Target, an alpha/beta hydrolase from an unclassified Cryobacterium: MLRVPELRTDEFAFELVLASAWGRASAFQTAMLSALAHPWRTGDRDVVLGALAIAYLPEFLSKPEFRALTQQVDPLFPSTPEGMATVAEQWDADLAHDTLHQLTSISAPTVAIGGEQDLLTPIVVGLLAANAFPGAQWHVFTGPVSSQAALFERTDEFTQLVLEFLNQIPVLA

Starting minibinder: GHRPHLRFRARDDGRERVLLIVFSPDSPDATVRYDDRDGRERERDATVYFHFFFFRSLFSLVFAVRR

The two are predicted to dock like this:
Amino acid sequence: MLRVPELRTDEFAFELVLASAWGRASAFQTAMLSALAHPWRTGDRDVVLGALAIAYLPEFLSKPEFRALTQQVDPLFPSTPEGMATVAEQWDADLAHDTLHQLTSISAPTVAIGGEQDLLTPIVVGLLAANAFPGAQWHVFTGPVSSQAALFERTDEFTQLVLEFLNQIPVLA
Amino acid sequence: GHRPHLRFRARDDGRERVLLIVFSPDSPDATVRYDDRDGRERERDATVYFHFFFFRSLFSLVFAVRR
């Protein structure tokens, strides 16, 4: 989620890295995020825990350390009505987010990164955001393990990509 | 104090390269640390606008590194 007012200050004074970001949701993204947000509003905690399968896909979640996934992540999830309502408000903000028109004024060097199998921030919305910038680079993780978790599962590729980007940009004098 | 961080690693040309993002507890301010192409350690001020949220199942990592 890109918040443009914070990004417009000092446009030539920084470099941007965007992993799994968007400016304007597609119809697919809106439908997916709406479905994932609803159980937070109703308090159906079992459904929200199941959403990990959609976010991280079969290959990542088939690792032996995730054999007891529900028990492993359950303590990390809010379980009070107030905590769940706070998460629902965050989903409401994501669903209302549309900064696409404002990205055209950001001239800072930028790299945008998406995953081919990311169902929550699909590459179509990432590419739309990248194309809105005057000169952003666009990169896609392809093949297996290309969800939101790709930056953790394909850490060497992510690290090389970001370091190559940071090393190519001149430091202001 | 304790500052949360993200550490990313890669093997490049026979050596390990590290990208470290160190967050501030109560602000979007951060520090990005890495070794540049010449092997010099770089530490740059940064701002993180959005990052990983395990319990939401949706996350982005967005950060701006000061030049």

All structures and binding outcomes described here came from computation, and none was measured in an experiment.

## Variant 1: F8Q

The replacement F8Q, in the binder's first strand, was predicted to diminish binding sharply. The phenylalanine had rested against L151, F152, T155 and F158, on a largely hydrophobic helical surface of the target. Glutamine reached only target T155 and T159, and binder L6 lost its contact with target F152. A polar amide was probably a poor substitute for an aromatic ring on this surface, and the starting design remained the baseline.

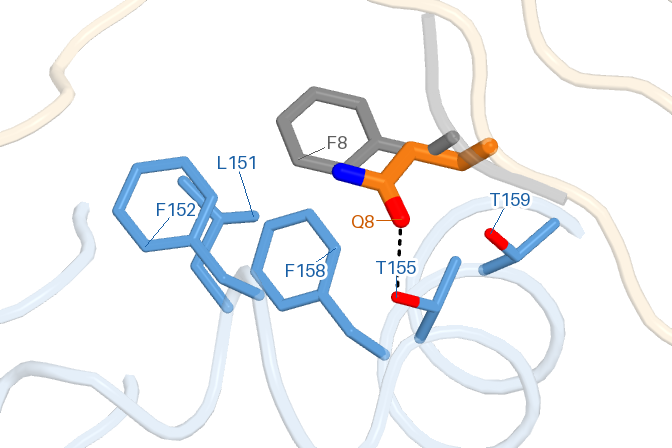
F8Q beside target L151, F152, T155, F158 and T159, with the old side chain in gray, the new one in orange and target residues in blue. Dashes in these pictures mark polar contacts in a single prediction; some don't hold up in repeat predictions, and the text doesn't count them.

## Variant 2: R17E

With R17E in the second strand, the binder was less likely to bind, by the model. Both side chains touched target L163, but hydrogen bonds disappeared elsewhere, between the backbone of binder R11 and target Q160 and between binder Y49 and the backbone of target E6. The reversed charge may have been unwelcome near the target's acidic E164. Arginine was retained.

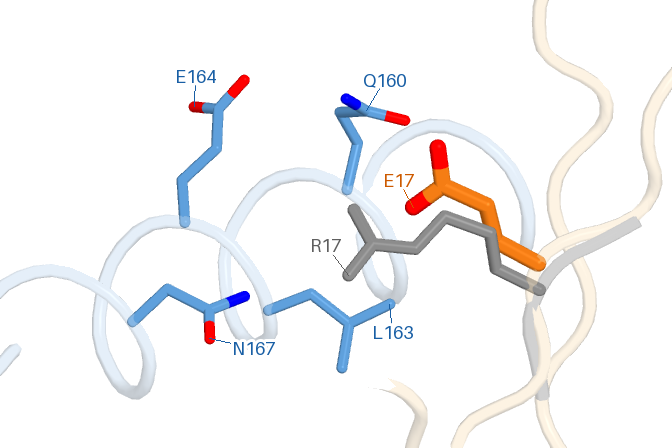
R17E with target Q160, L163, E164 and N167.

## Variant 3: S57G

S57G, in the loop between the binder's fourth and fifth strands, was predicted to boost binding. Glycine gave up the serine's contact with target A51 but preserved the backbone hydrogen bond to target Q148. The surrounding loop gained more than it lost: although binder F59 left target L151, binder F50 met target F152, and binder F54 settled against target L52 and formed a backbone hydrogen bond to target Y56.

Glycine takes up little room and permits backbone angles that other residues resist, either of which could have helped the loop seat its aromatic rings. This variant became the baseline.

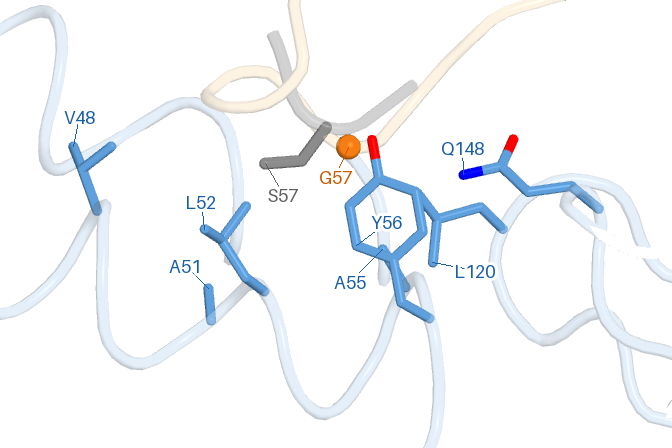
S57G among target A51, L52, Y56 and Q148.

## Variant 4: R66P

Placing proline near the end of the fifth strand, with R66P, was predicted to be harmful. Old and new residues alike only grazed target A13 and F14. Elsewhere, binder F63 lost target V162, while binder Y49 and F55 picked up target M1 and V73, respectively. Because proline restricts the backbone and lacks an amide hydrogen, it may have disturbed this strand, which paired with a strand of the target. The replacement was dropped.

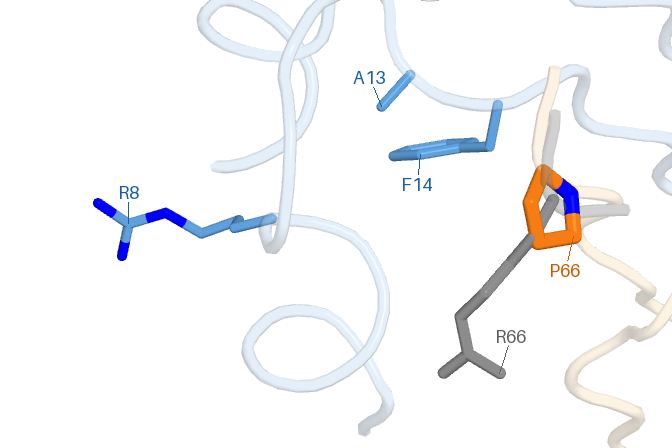
R66P next to target R8, A13 and F14.

## Variant 5: Y49K

The model rated the Y49K variant less likely to bind than the baseline. Tyrosine, in the binder's fourth strand, had lain against target E6, whereas lysine merely brushed target M1. No salt bridge to E6 appeared, so a nearby opposite charge did not guarantee a pairing. The broad ring was probably the better packing surface, and it stayed.

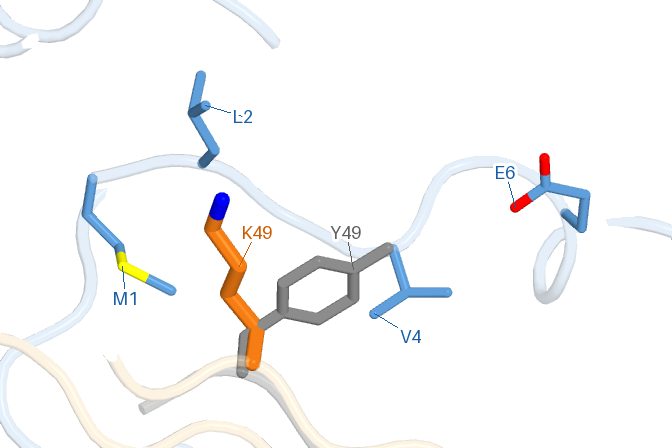
Y49K near target M1, L2, V4 and E6.

## Variant 6: A64E

A large drop in predicted binding followed A64E, in the fifth strand. Alanine had touched target F14, and glutamate touched both F14 and L16, bringing a charge up against hydrophobic side chains. The interface also shifted farther away: despite some new contacts, binder F8 and F50 lost target F152, and binder F54 lost target L52. The longer, charged residue presumably fitted badly between the partners, so alanine was kept.

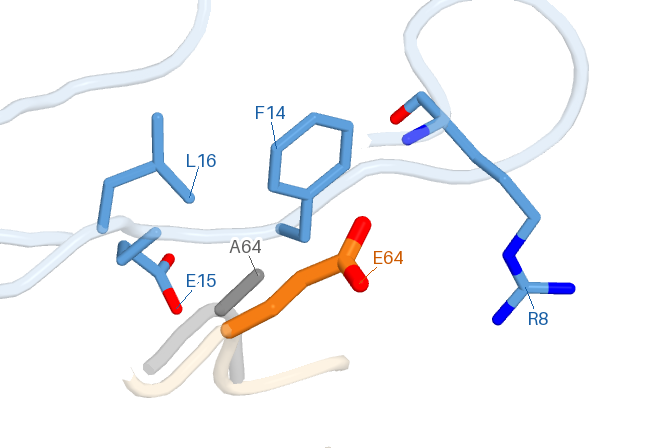
A64E against target F14, E15 and L16.

## Variant 7: G57L

G57L was predicted to diminish binding. Leucine packed against target A51 and L52, but the loop's backbone hydrogen bond from this position to target Q148 vanished. Binder F54 lost both its hydrogen bond to target Y56 and its contact with target F66, and binder F50 moved from target F152 to M1. Serine and leucine each touched A51 and each fared worse than glycine, suggesting that a side chain here cost the loop more than it contributed. Glycine stayed in the baseline.

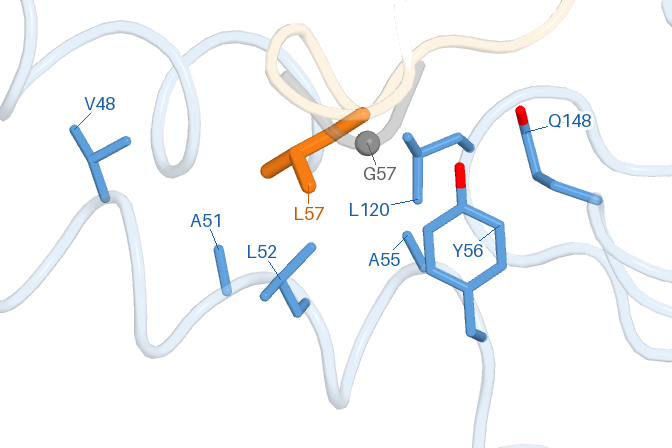
G57L among target A51, L52, Y56 and Q148.

## Variant 8: R9A

Shortening a first-strand side chain with R9A was predicted to be helpful. This position hydrogen-bonded to target T159 through its backbone, an interaction that alanine preserved. The only gain was a distant one, between binder F52 and target F152, so the contacts did not clearly explain the improvement. The arginine side chain appeared dispensable, and the design carrying S57G+R9A became the baseline.

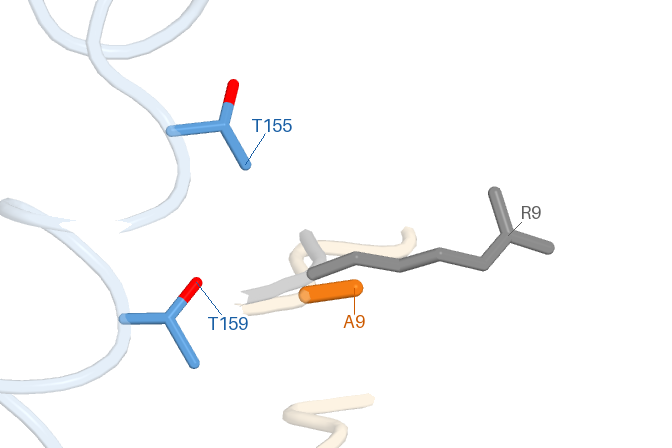
R9A beside target T155 and T159.

## Variant 9: F63V

F63V was predicted to be harmless, leaving binding about where it had been. Valine maintained the backbone pairing between the binder's fifth strand and target V17, though it lost the ring's packing against target V17 and V162. Binder Y49 also regained target E6. The backbone pairing seemed to matter more here than side-chain size, and valine is well suited to strands. With no clear gain, the baseline kept phenylalanine.

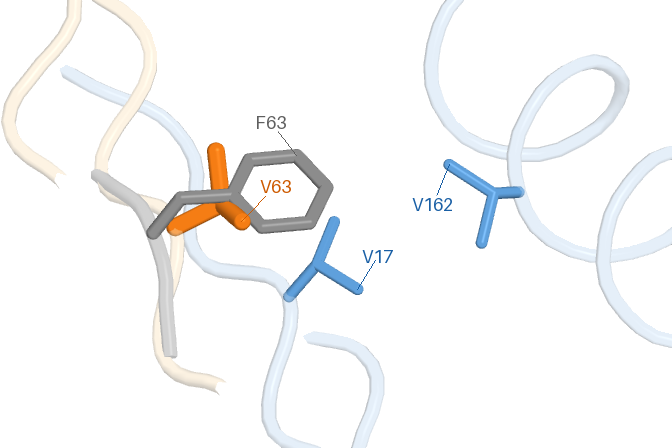
F63V with target V17 and V162.

## Variant 10: F50Q

The loop replacement F50Q made the design less likely to bind, according to the model. Phenylalanine had packed against target F152, while glutamine lay against target M1 instead. The loop rearranged, with binder F53 losing target W40 and P78 and binder F55 picking up target P78 and V87. These new contacts apparently did not make up for the lost aromatic packing, and F50Q was not carried forward.

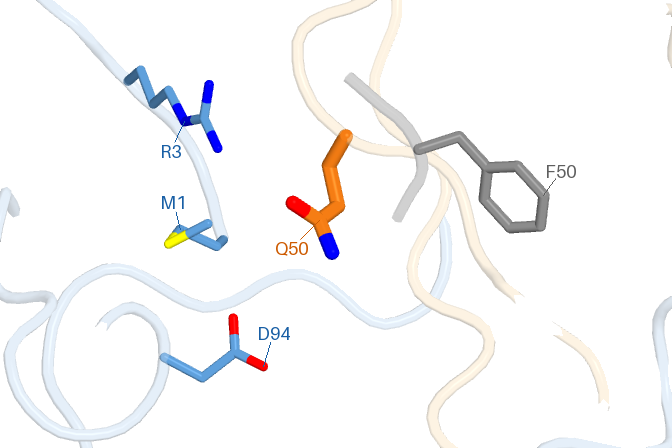
F50Q near target M1, R3 and D94, with the old binder laid onto the new pose.

## Variant 11: F55H

Predicted binding fell with F55H, in the same loop. The phenylalanine had occupied a hydrophobic pocket formed by target W40, L49, L52, L69 and F77. Histidine held on to the aromatic W40 and F77 but lost the leucines, and binder G57 lost its hydrogen bond to target Q148. A smaller, more polar ring probably filled this pocket less well. The baseline was unchanged.

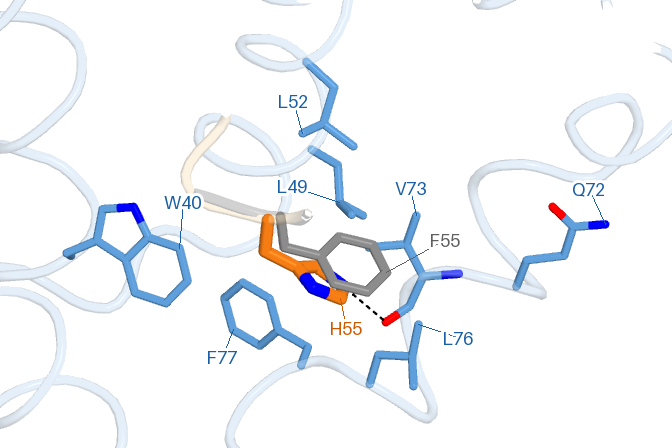
F55H among target W40, L49, L52 and F77.

## Variant 12: T47I

T47I, in the fourth strand, was predicted to be neither helpful nor harmful. Threonine had made no consistent contact with the target, and isoleucine reached target E6 and F14. Added contact therefore did not by itself improve the design, perhaps because it lay at the rim of the interface. Threonine was retained.

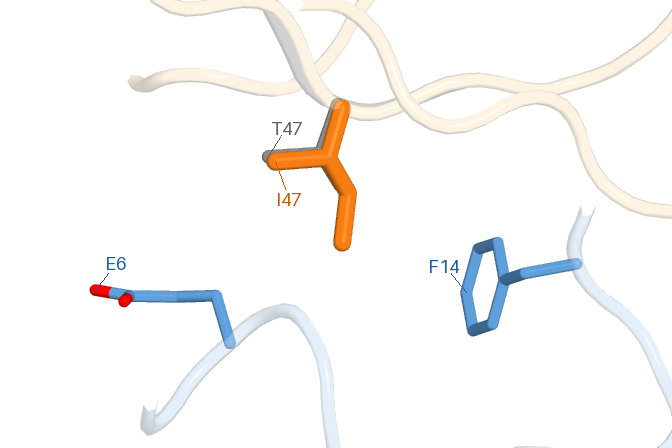
T47I near target E6 and F14.

## Variant 13: S60A

By the model, S60A left the binder much less likely to bind. The serine, just before the fifth strand, had hydrogen-bonded to the backbone of target M1 and S20 and touched target A21. Alanine, lacking the hydroxyl, simply rested against S20. Binder F50 also lost target F152, and binder F53 lost target W40 and P78. The hydroxyl probably anchored the end of the loop, which would explain the wide effects of so small a change. Serine stayed.

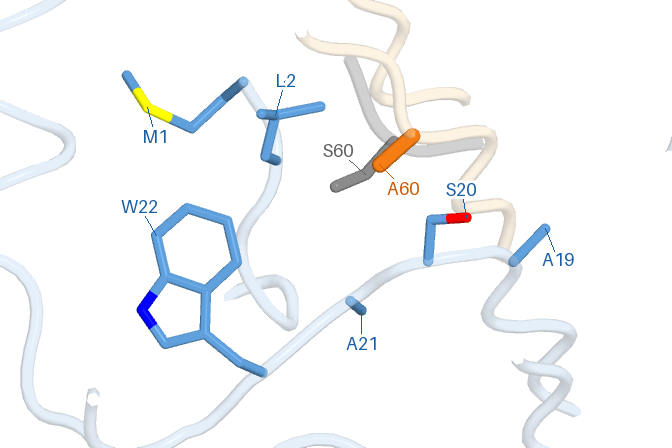
S60A with target M1, S20 and A21.

## Variant 14: L58V

The conservative loop replacement L58V was predicted to diminish binding. Leucine had reached into a pocket lined by target W22, L33, W91, D94 and L120, of which valine touched only W91 and L120. Binder F55 also lost target L69, and binder R11 lost its hydrogen bond to target Q160. Valine is hydrophobic too, but it is shorter and branches closer to the backbone, so it likely left the pocket partly empty. It was not adopted.

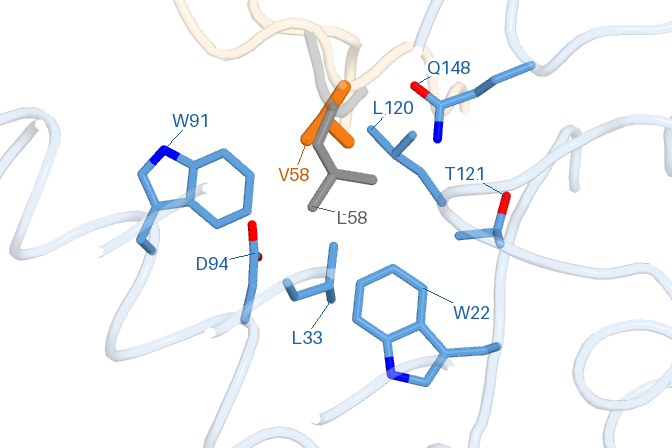
L58V among target W22, L33, W91, D94 and L120.

## Variant 15: Y34I

Y34I, in the third strand, was predicted to be very harmful. Isoleucine touched the same helical target residues as tyrosine, L163 and L166. Elsewhere, backbone hydrogen bonds from binder R11 to target Q160 and from binder G57 to target Q148 were lost, although binder R67 gained a salt bridge to target E15 and binder L61 met target L151. The local contacts did not account for so large a decline, and tyrosine remained in place.

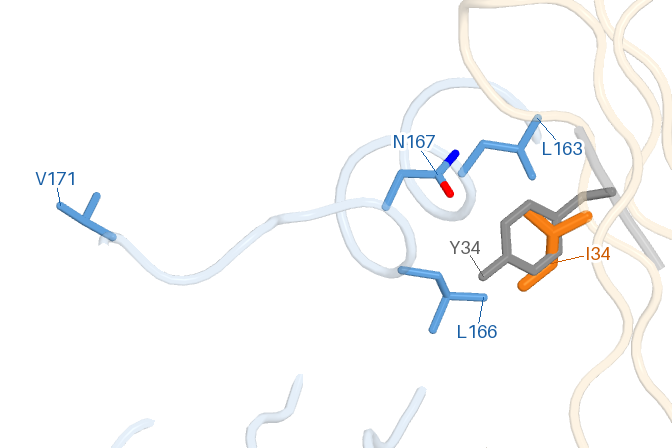
Y34I against target L163 and L166.

## Variant 16: Y34R

At the same position, Y34R was predicted to diminish binding severely. The model could not place this variant on the target with confidence, so no new contacts could be assigned. A charged side chain would plausibly be a poor partner for target L163 and L166, which the tyrosine had covered. The baseline stood.

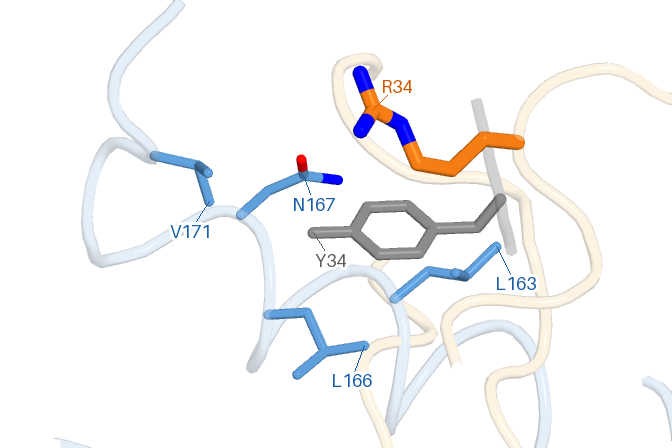
Y34R near target L163 and L166, with the variant laid onto the earlier design's pose.

## Variant 17: Y34M

The Y34M variant was less likely to bind, by the model, though the decline was milder than with isoleucine or arginine. Methionine maintained contact with target L163 and L166. Among several changes elsewhere, binder D35 gained a backbone hydrogen bond to target N167, while binder R11 lost its own to target Q160.

Taken together, the replacements at position 34 suggested that hydrophobicity alone was insufficient. The flat tyrosine ring may have supported the fit or the binder's own fold in a way that flexible methionine could only partly imitate. Tyrosine was again kept.

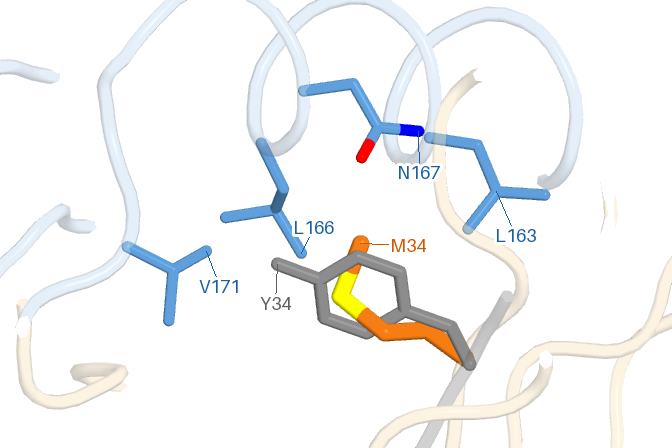
Y34M against target L163 and L166.

## Variant 18: L61A

L61A, at the start of the fifth strand, was predicted to weaken binding greatly. The backbone pairing with target A19 survived, but the leucine's contact with target F158 did not. Binder F50 and F52 both lost target F152, amid other shifts that included a new hydrogen bond from binder H51 to target D94. Unlike position 63, this one seemed to need its side chain's bulk as well as its backbone, although alanine was also a deeper cut than valine. Leucine was retained.

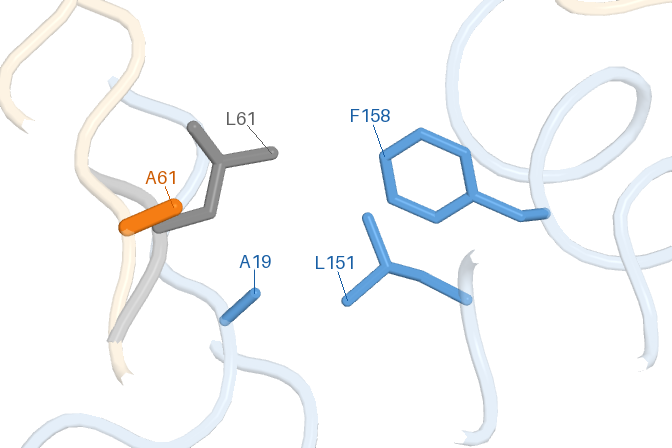
L61A with target A19, L151 and F158.

## Variant 19: F54L

The model predicted a steep loss of binding for the loop replacement F54L. Phenylalanine had nestled among target L52, Y56, F66 and L69 and formed a backbone hydrogen bond to Y56. Leucine made only glancing contact with target L52 and L76, while binder F52 lost target F152 and binder F53 lost target W40. This partly aromatic pocket probably required the reach and flat face of a ring, so the baseline was left as it was.

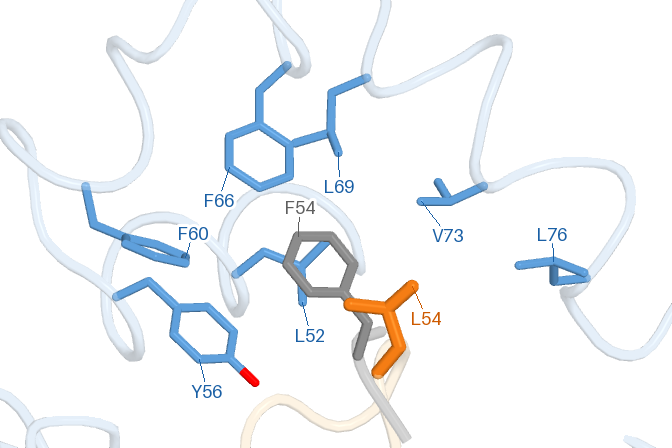
F54L among target L52, Y56, F66, L69 and L76.

## The resulting design

The best design carried S57G+R9A. It had a confidently modelled interface and was predicted to bind far better than the starting design.

Final sequence: GHRPHLRFAARDDGRERVLLIVFSPDSPDATVRYDDRDGRERERDATVYFHFFFFRGLFSLVFAVRR

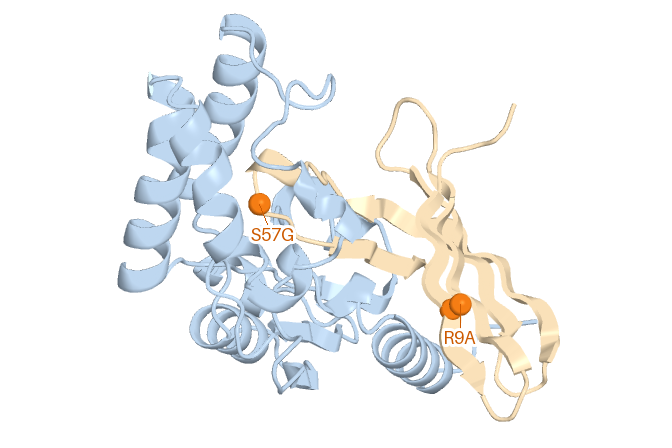
The whole final complex, with the target in pale blue, the binder in pale orange and the side chains that differ from the start as orange spheres.

The predictions favored a binder that set a hydrophobic loop into the target's pockets. That loop did best with phenylalanine at 54 against target Y56 and F66, phenylalanine at 55 against target W40 and F77, leucine at 58 against target W22 and W91, and phenylalanine at 50 against target F152. Glycine at 57 and the serine hydroxyl at 60 appeared to hold these side chains in position.

Beyond the loop, the model favored a fifth strand paired with the target's backbone from A13 to A19, with leucine at 61 and a small nonpolar residue at 64. The target's helical surface from L151 to L166 was best covered by aromatic residues at binder positions 8 and 34. Arginine at 17 and tyrosine at 49 were preferred to the alternatives tried, alanine improved on arginine at 9, and positions 47 and 63 tolerated a change.

The changes to avoid, by these predictions, were polar or charged groups on hydrophobic patches, smaller side chains in the loop's pockets, an acidic residue at 17, a side chain at 57 and proline at 66. New contacts were no assurance of better predicted binding, especially when they came at the expense of the loop's fit.